User: A glutamate sits in a loop just ahead of a strand in my target, a retroviral aspartyl protease from a Chloroflexota bacterium. How does my 63-residue minibinder meet this site?

Target: MGLFRQQIEVANLDRETSLQISAVVDTGSFYMMLPTHVLRALRVEPLDSRVFELADGSLVEMEYGHVWVTIGDQRIITIVTFGDNEGPSLLGAYTLEGLALAVDPVGERLVPRTLLLV

Starting binder: MDITIEADDDEVTITFYLRNEKTGEEYELRYKFPKEDADNLDYIAKKFMEALESYEELREALQ

A model of the two together, with the target as the first chain:
Amino acid sequence: MGLFRQQIEVANLDRETSLQISAVVDTGSFYMMLPTHVLRALRVEPLDSRVFELADGSLVEMEYGHVWVTIGDQRIITIVTFGDNEGPSLLGAYTLEGLALAVDPVGERLVPRTLLLV
Amino acid sequence: MDITIEADDDEVTITFYLRNEKTGEEYELRYKFPKEDADNLDYIAKKFMEALESYEELREALQ
């Protein structure tokens, strides 16, 4: 489960609409997840639906799409799942990997890392 | 409604500030569009209405 919150900027792909939010850093989650009403306010279009496996082995069908995520001077397009309106904003491992960021659990912050090419 | 409108050489940015009254979380919703034809009032009005639609969606969800 996540240890701390991180301010991020999330934008739709054309970068016309963006939102500054506080997301929970949760490396136990692979994909970023945002509440559906947040994604609708960003005018993010769902690409498709898929069945995802939760940590307890159960299955859930969720829509997903793509957003720009910016943290500091690092930016990437990432997969985002359309979560419950009452659910949290989660910053997952896939997105952190793409931003070349790692978790410093002692300092409870994100730090730069060197990516593996192979 | 707290709103700012800014322009630089290339873009106009409309920023809305919102607060989730249940959680205290604060949001900055930004809508950006090219400055291309700033004297085209139909273009400007359309972009502002699009920005308001996004704002209203989030505002209602945070009530």

Advisor: The binder's third strand pairs with the target's backbone at that glutamate, Glu16, and at Ser18 and Gln20. Its helix lies against the target's stretch from His37 to Arg43. All structures and binding effects here are computed, not measured, and may be mistaken.

User: What do Glu26Gln and Ser54Tyr do to the binder?

Advisor: Glu26 grazes the target's Gln20, and Ser54 hydrogen-bonds to the backbone of its Ala41. Predicted binding hardly moves, so the starting design remains the current lead. Tyr54 hydrogen-bonds to the target's Glu16 and Arg43 instead, but binder Glu25 loses its salt bridge to target Arg5. Gains and losses may cancel.

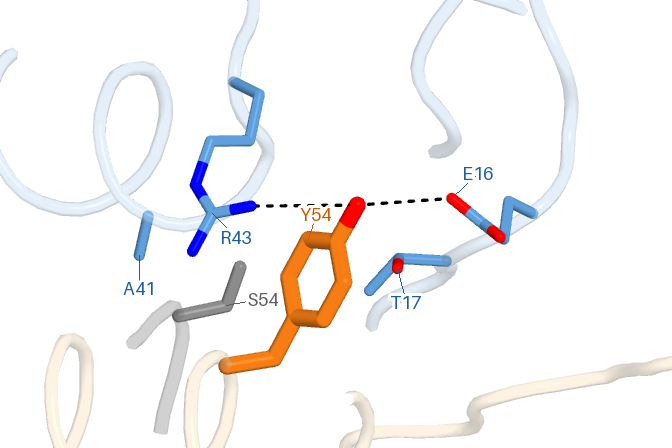
Ser54Tyr near target Glu16, Thr17, Ala41 and Arg43, with the old side chain gray, the new one orange and target residues blue. Here and below, any dashes link polar atoms that lie close in one sampled model; some don't hold up in repeat predictions, and the text doesn't count them.

User: And Arg30Ser?

Advisor: Arg30 forms a salt bridge with the target's Glu9 and pairs backbones with its Ser18. The mutation is expected neither to help nor to hurt, and is dropped. Serine keeps only the backbone bond, suggesting that the bridge adds little.

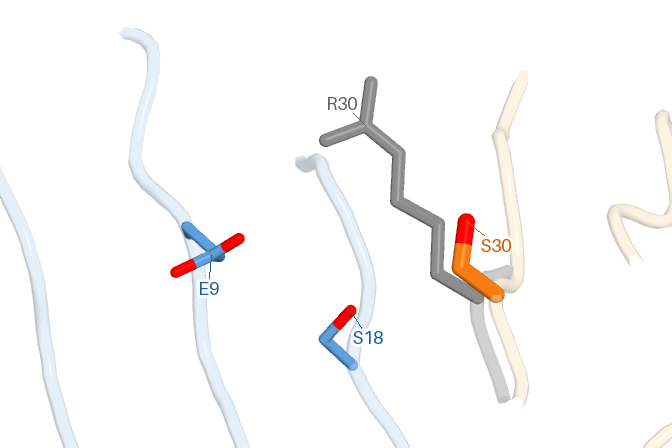
Arg30Ser beside target Glu9 and Ser18.

User: What about Lys32Arg with Met49Ala?

Advisor: Lys32 pairs backbones with the target's Glu16, while Met49 has no lasting target contact. Predicted stability is about the same, and the current lead stands. Arg32 adds bonds to the target's Glu9 and Ser18, perhaps too exposed to water to matter.

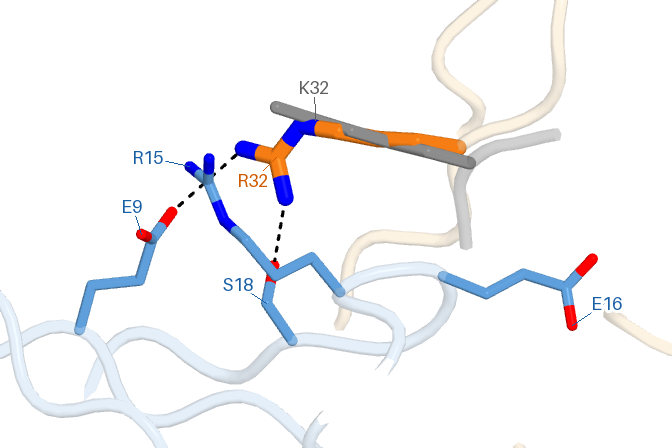
Lys32Arg with target Glu9, Arg15, Glu16 and Ser18.

User: How do Glu28Arg, Tyr31Lys, Glu50Gln and Glu53Tyr fare together?

Advisor: Glu28 pairs with and rests against the target's Gln20, and Tyr31 lies on its Glu16 and Thr17. Glu50 sits near the like-charged target Glu16, and Glu53 forms a salt bridge with target Arg43. The set is predicted to diminish binding and is discarded. No reliable arrangement emerges. Losing the tyrosine's packing or the bridge could contribute, but the effects cannot be separated.

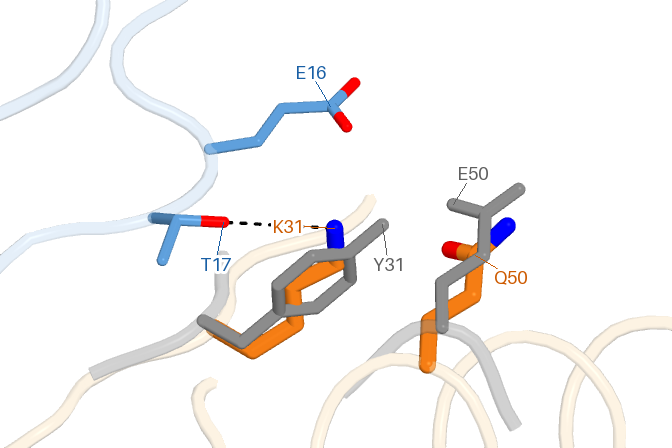
Tyr31Lys and Glu50Gln near target Glu16 and Thr17.

User: What happens with Ala61Gly?

Advisor: Ala61, near the end of the binder's helix, presses against the target's His37. The mutation is predicted to stabilize the complex greatly, giving a new current lead. Glycine only brushes His37, and binder Ser54 now nestles against target Ala41. Removing the methyl group may let the helix settle more comfortably.

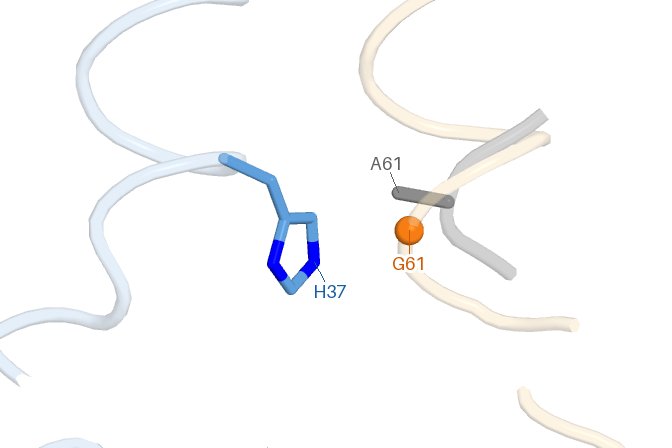
Ala61Gly next to target His37.

User: And Leu29Val with Tyr31Met?

Advisor: Leu29 rests on the target's Leu19, and Tyr31 on its Glu16. This pair is expected to hurt badly and is rejected. The binder has no dependable modelled position. Valine's shorter reach and the missing aromatic ring could each loosen the packing beside the paired strands.

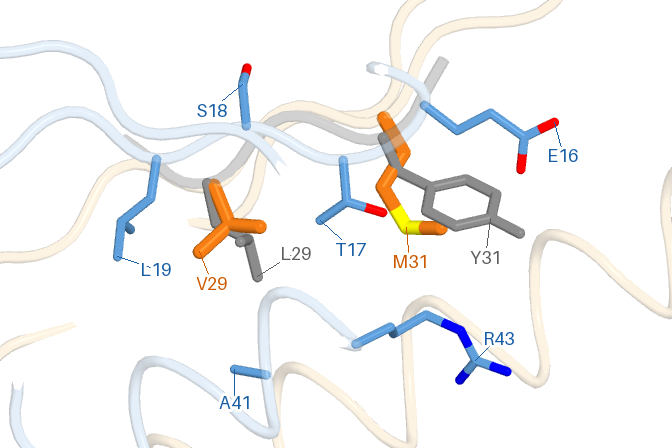
Leu29Val and Tyr31Met facing target Glu16 through Leu19, Ala41 and Arg43.

User: What does Gly61Thr do?

Advisor: Gly61 scarcely meets the target's His37. Threonine is predicted to destabilize the complex, so glycine stays. Thr61 both packs against and hydrogen-bonds to His37, while binder Glu28 loses its packing on target Gln20. Since alanine also trails glycine, bulk here probably interferes with how the binder sits.

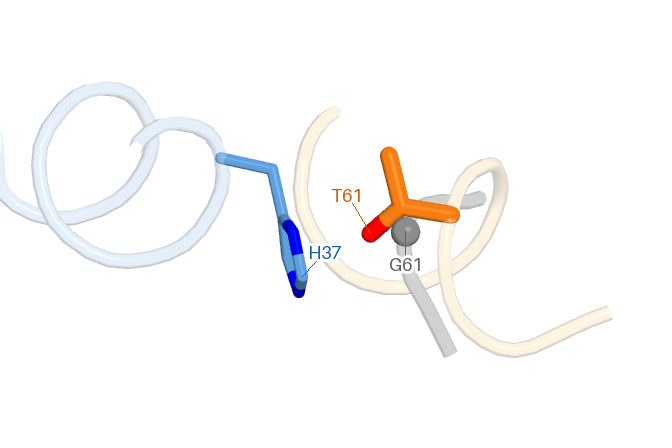
Gly61Thr beside target His37.

User: How about Glu25Trp?

Advisor: Glu25 forms a salt bridge with the target's Arg5. The mutation is predicted to diminish binding and is not kept. Tryptophan lies against target Arg5 and Ser22, but a large neutral ring apparently suits this polar spot less well than an acid.

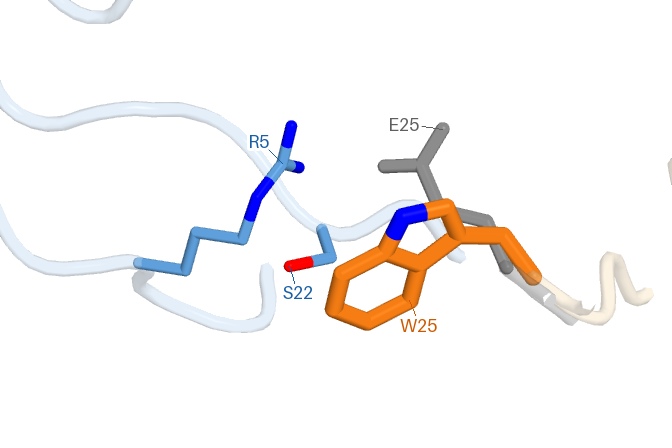
Glu25Trp with target Arg5 and Ser22.

User: And Glu26Asp with Glu28Ile?

Advisor: Glu26 skims the target's Gln20, while Glu28 pairs backbones with it and packs against it. Together the mutations are predicted to boost binding, and both enter the current lead. Ile28 keeps those contacts, and Asp26 lightly touches target Gln20 and Ile21. The contacts hardly explain the gain. Isoleucine's preference for strands may steady the pairing, though neither mutation is tested alone.

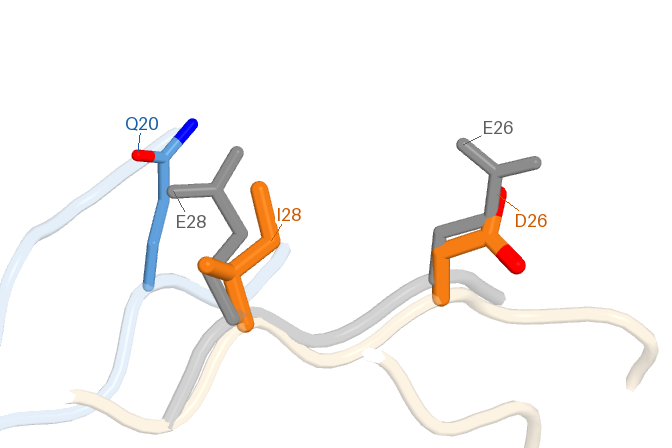
Glu28Ile and Glu26Asp around target Gln20.

User: What comes of Lys22Arg, Tyr31Thr, Lys32Phe and Leu62Arg?

Advisor: Lys22 forms a salt bridge with the target's Glu86. Tyr31 hydrogen-bonds to target Glu16 and covers it and Thr17, Lys32 pairs backbones with Glu16, and Leu62 grazes target His37. The combination is expected to hurt, leaving the current lead unchanged. Arg22 keeps the bridge, Phe32 keeps the pairing, and Arg62 remains peripheral. Thr31 bonds to Glu16's backbone but loses the ring's packing, a plausible cause among several.

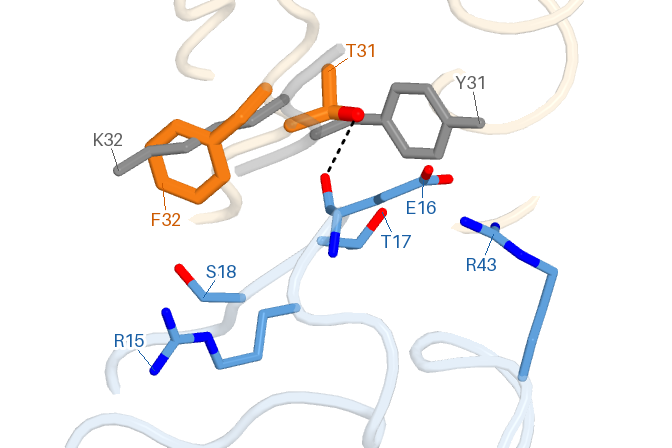
Tyr31Thr and Lys32Phe near target Arg15 through Ser18 and Arg43.

User: What about Tyr31Asp with Leu58Arg?

Advisor: Tyr31 bonds to the target's Glu16 and lies over it and Thr17, while Leu58 contacts target Val38. The pair is predicted to destabilize the complex severely and is dropped. No trustworthy placement is found. Aspartate may repel Glu16, and arginine would bring charge into a greasy patch.

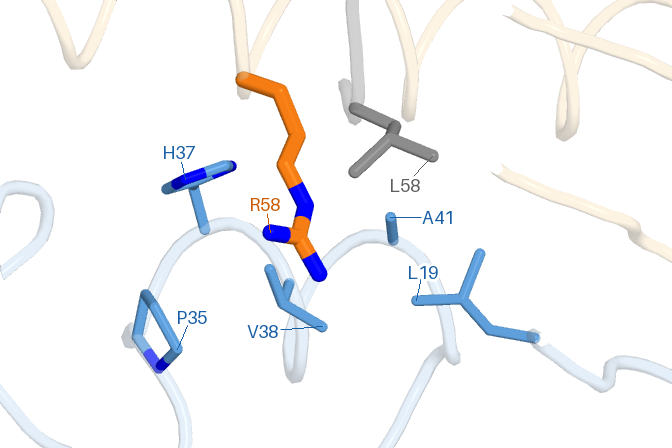
Leu58Arg, overlaid on the earlier design's pose, near target Leu19, Pro35, His37, Val38 and Ala41.

User: And Glu25Asp with Arg30Ser?

Advisor: Glu25 bridges to the target's Arg5, and Arg30 now only pairs backbones with its Ser18. Binding is predicted to stay level, so neither is adopted. Both contacts survive, suggesting that a shorter acid suffices at 25.

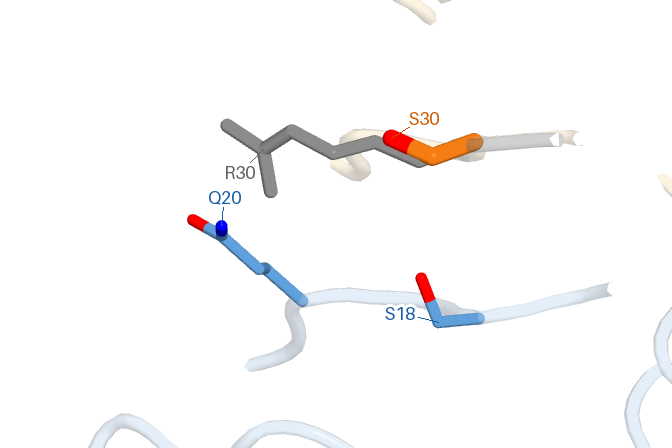
Arg30Ser beside target Ser18 and Gln20.

User: How do Ile3Ala, Arg30Ser, Lys32Arg and Asp39Ser fare?

Advisor: Ile3 and Asp39 make no persistent target contact, while Arg30 and Lys32 pair backbones with the target's Ser18 and Glu16, respectively. The set is expected to help and becomes the current lead. Both pairings persist, and Ala3 and Ser39 stay off the interface. Arg32 also packs against target Glu16 and hydrogen-bonds to Ser18 and the Arg15 backbone. That might contribute, but the mutations at 30 and 32 each appeared in neutral rounds earlier, so the cause is unclear.

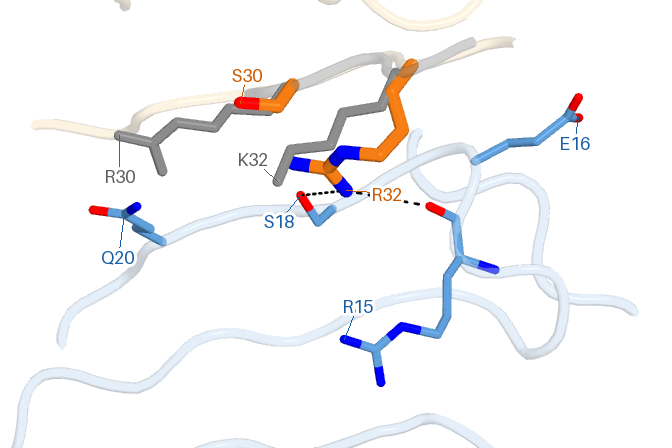
Arg30Ser and Lys32Arg with target Arg15, Glu16, Ser18 and Gln20.

User: What does Arg32Glu do?

Advisor: Arg32 holds those contacts with the target's Arg15, Glu16 and Ser18. The charge reversal leaves predicted binding essentially unchanged and is not retained. Glutamate keeps just the backbone bond to Glu16, and binder Leu58 slips off target Ala41. Arginine's extra contacts therefore seem dispensable.

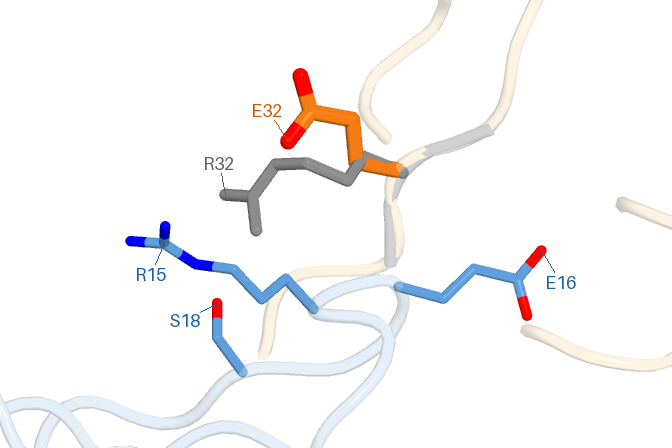
Arg32Glu near target Arg15, Glu16 and Ser18.

User: And Lys22Glu?

Advisor: Lys22, in a binder loop, bridges to the target's Glu86. The mutation is expected to make little difference, and lysine stays. Glu22 has no stable target contact, so this outlying bridge probably contributes little.

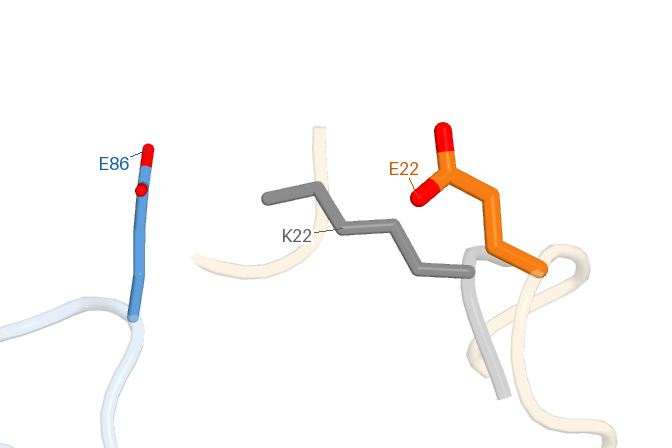
Lys22Glu with target Glu86.

User: What about Ile5Val?

Advisor: Ile5, on the binder's first strand, has no regular contact with the target. The complex is predicted to be about as stable, and the current lead holds. Valine also stays clear of the target, and although binder Leu58 again loses its packing on target Ala41, the shift seems tolerated.

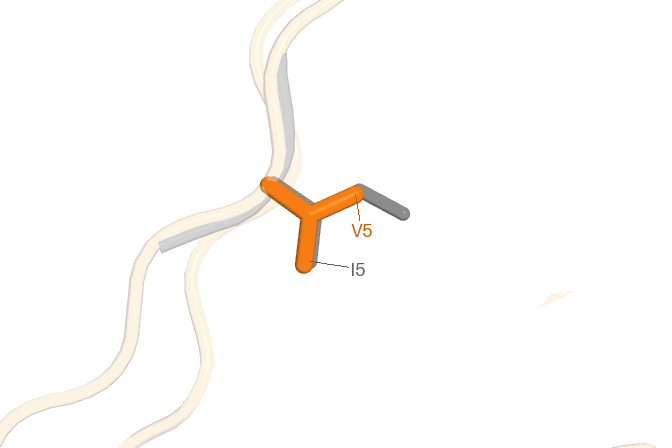
Ile5Val, with no target residue close enough to draw.

User: And Tyr27Asn with Leu58Val?

Advisor: Tyr27 lies across the target's Leu19 and Ile21, and Leu58 rests on its Ala41. This round is predicted to diminish binding sharply and is rejected. Asn27 keeps Ile21 but loses Leu19, while Val58 only brushes target Leu19, His37 and Ala41. Binder Glu25 gains a hydrogen bond to target Ser22, which apparently cannot offset thinner packing. Either mutation could be responsible.

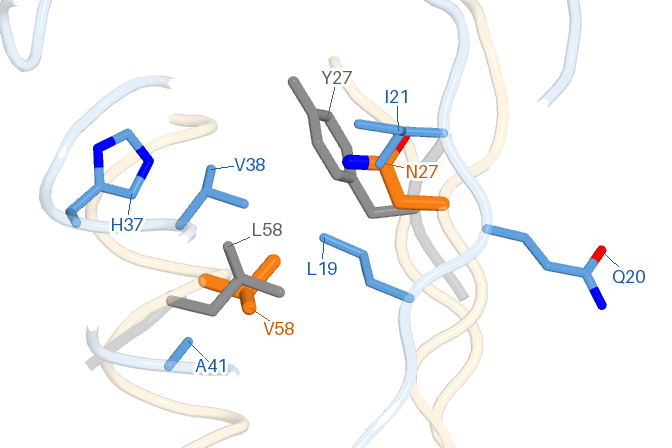
Tyr27Asn and Leu58Val facing target Leu19, Gln20, Ile21, His37, Val38 and Ala41.

User: Which design comes out best?

Advisor: The one carrying Ile3Ala, Glu26Asp, Glu28Ile, Arg30Ser, Lys32Arg, Asp39Ser and Ala61Gly. It has a confidently modelled interface and is predicted to bind far better than the start.

Final binder: MDATIEADDDEVTITFYLRNEKTGEDYILSYRFPKEDASNLDYIAKKFMEALESYEELREGLQ

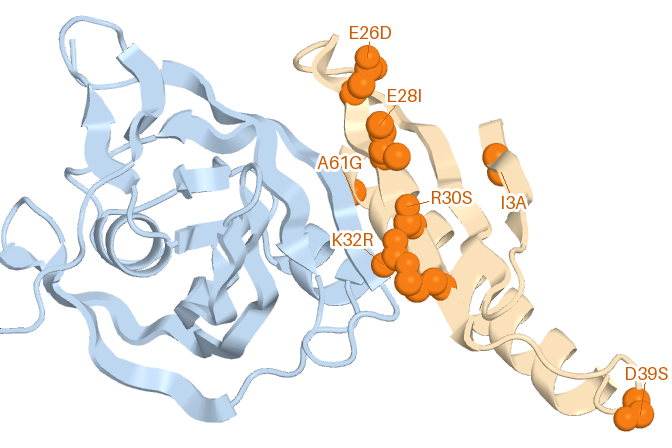
The final complex, with the target pale blue, the binder pale orange and side chains that differ from the start as orange spheres.

User: So what does this target want from a binder?

Advisor: The predictions favor a strand whose positions 28, 30 and 32 pair backbones with the target's Gln20, Ser18 and Glu16. Side chains can vary at 30 and 32, and isoleucine at 28 is favored together with aspartate at 26.

They also favor substantial packing residues: binder Tyr27 and Leu29 over target Leu19, Tyr31 against target Glu16, and Leu58 by target Val38 and Ala41. Every round that shrinks or charges these fares worse, though always with several mutations at once.

Beside target His37, the favored binder residue at 61 is glycine, and facing target Arg5, an acid at 25. The salt bridges to target Glu9 and Glu86 appear optional. The predictions argue for avoiding bulk at 61, tryptophan at 25, and small or charged replacements for the packing residues.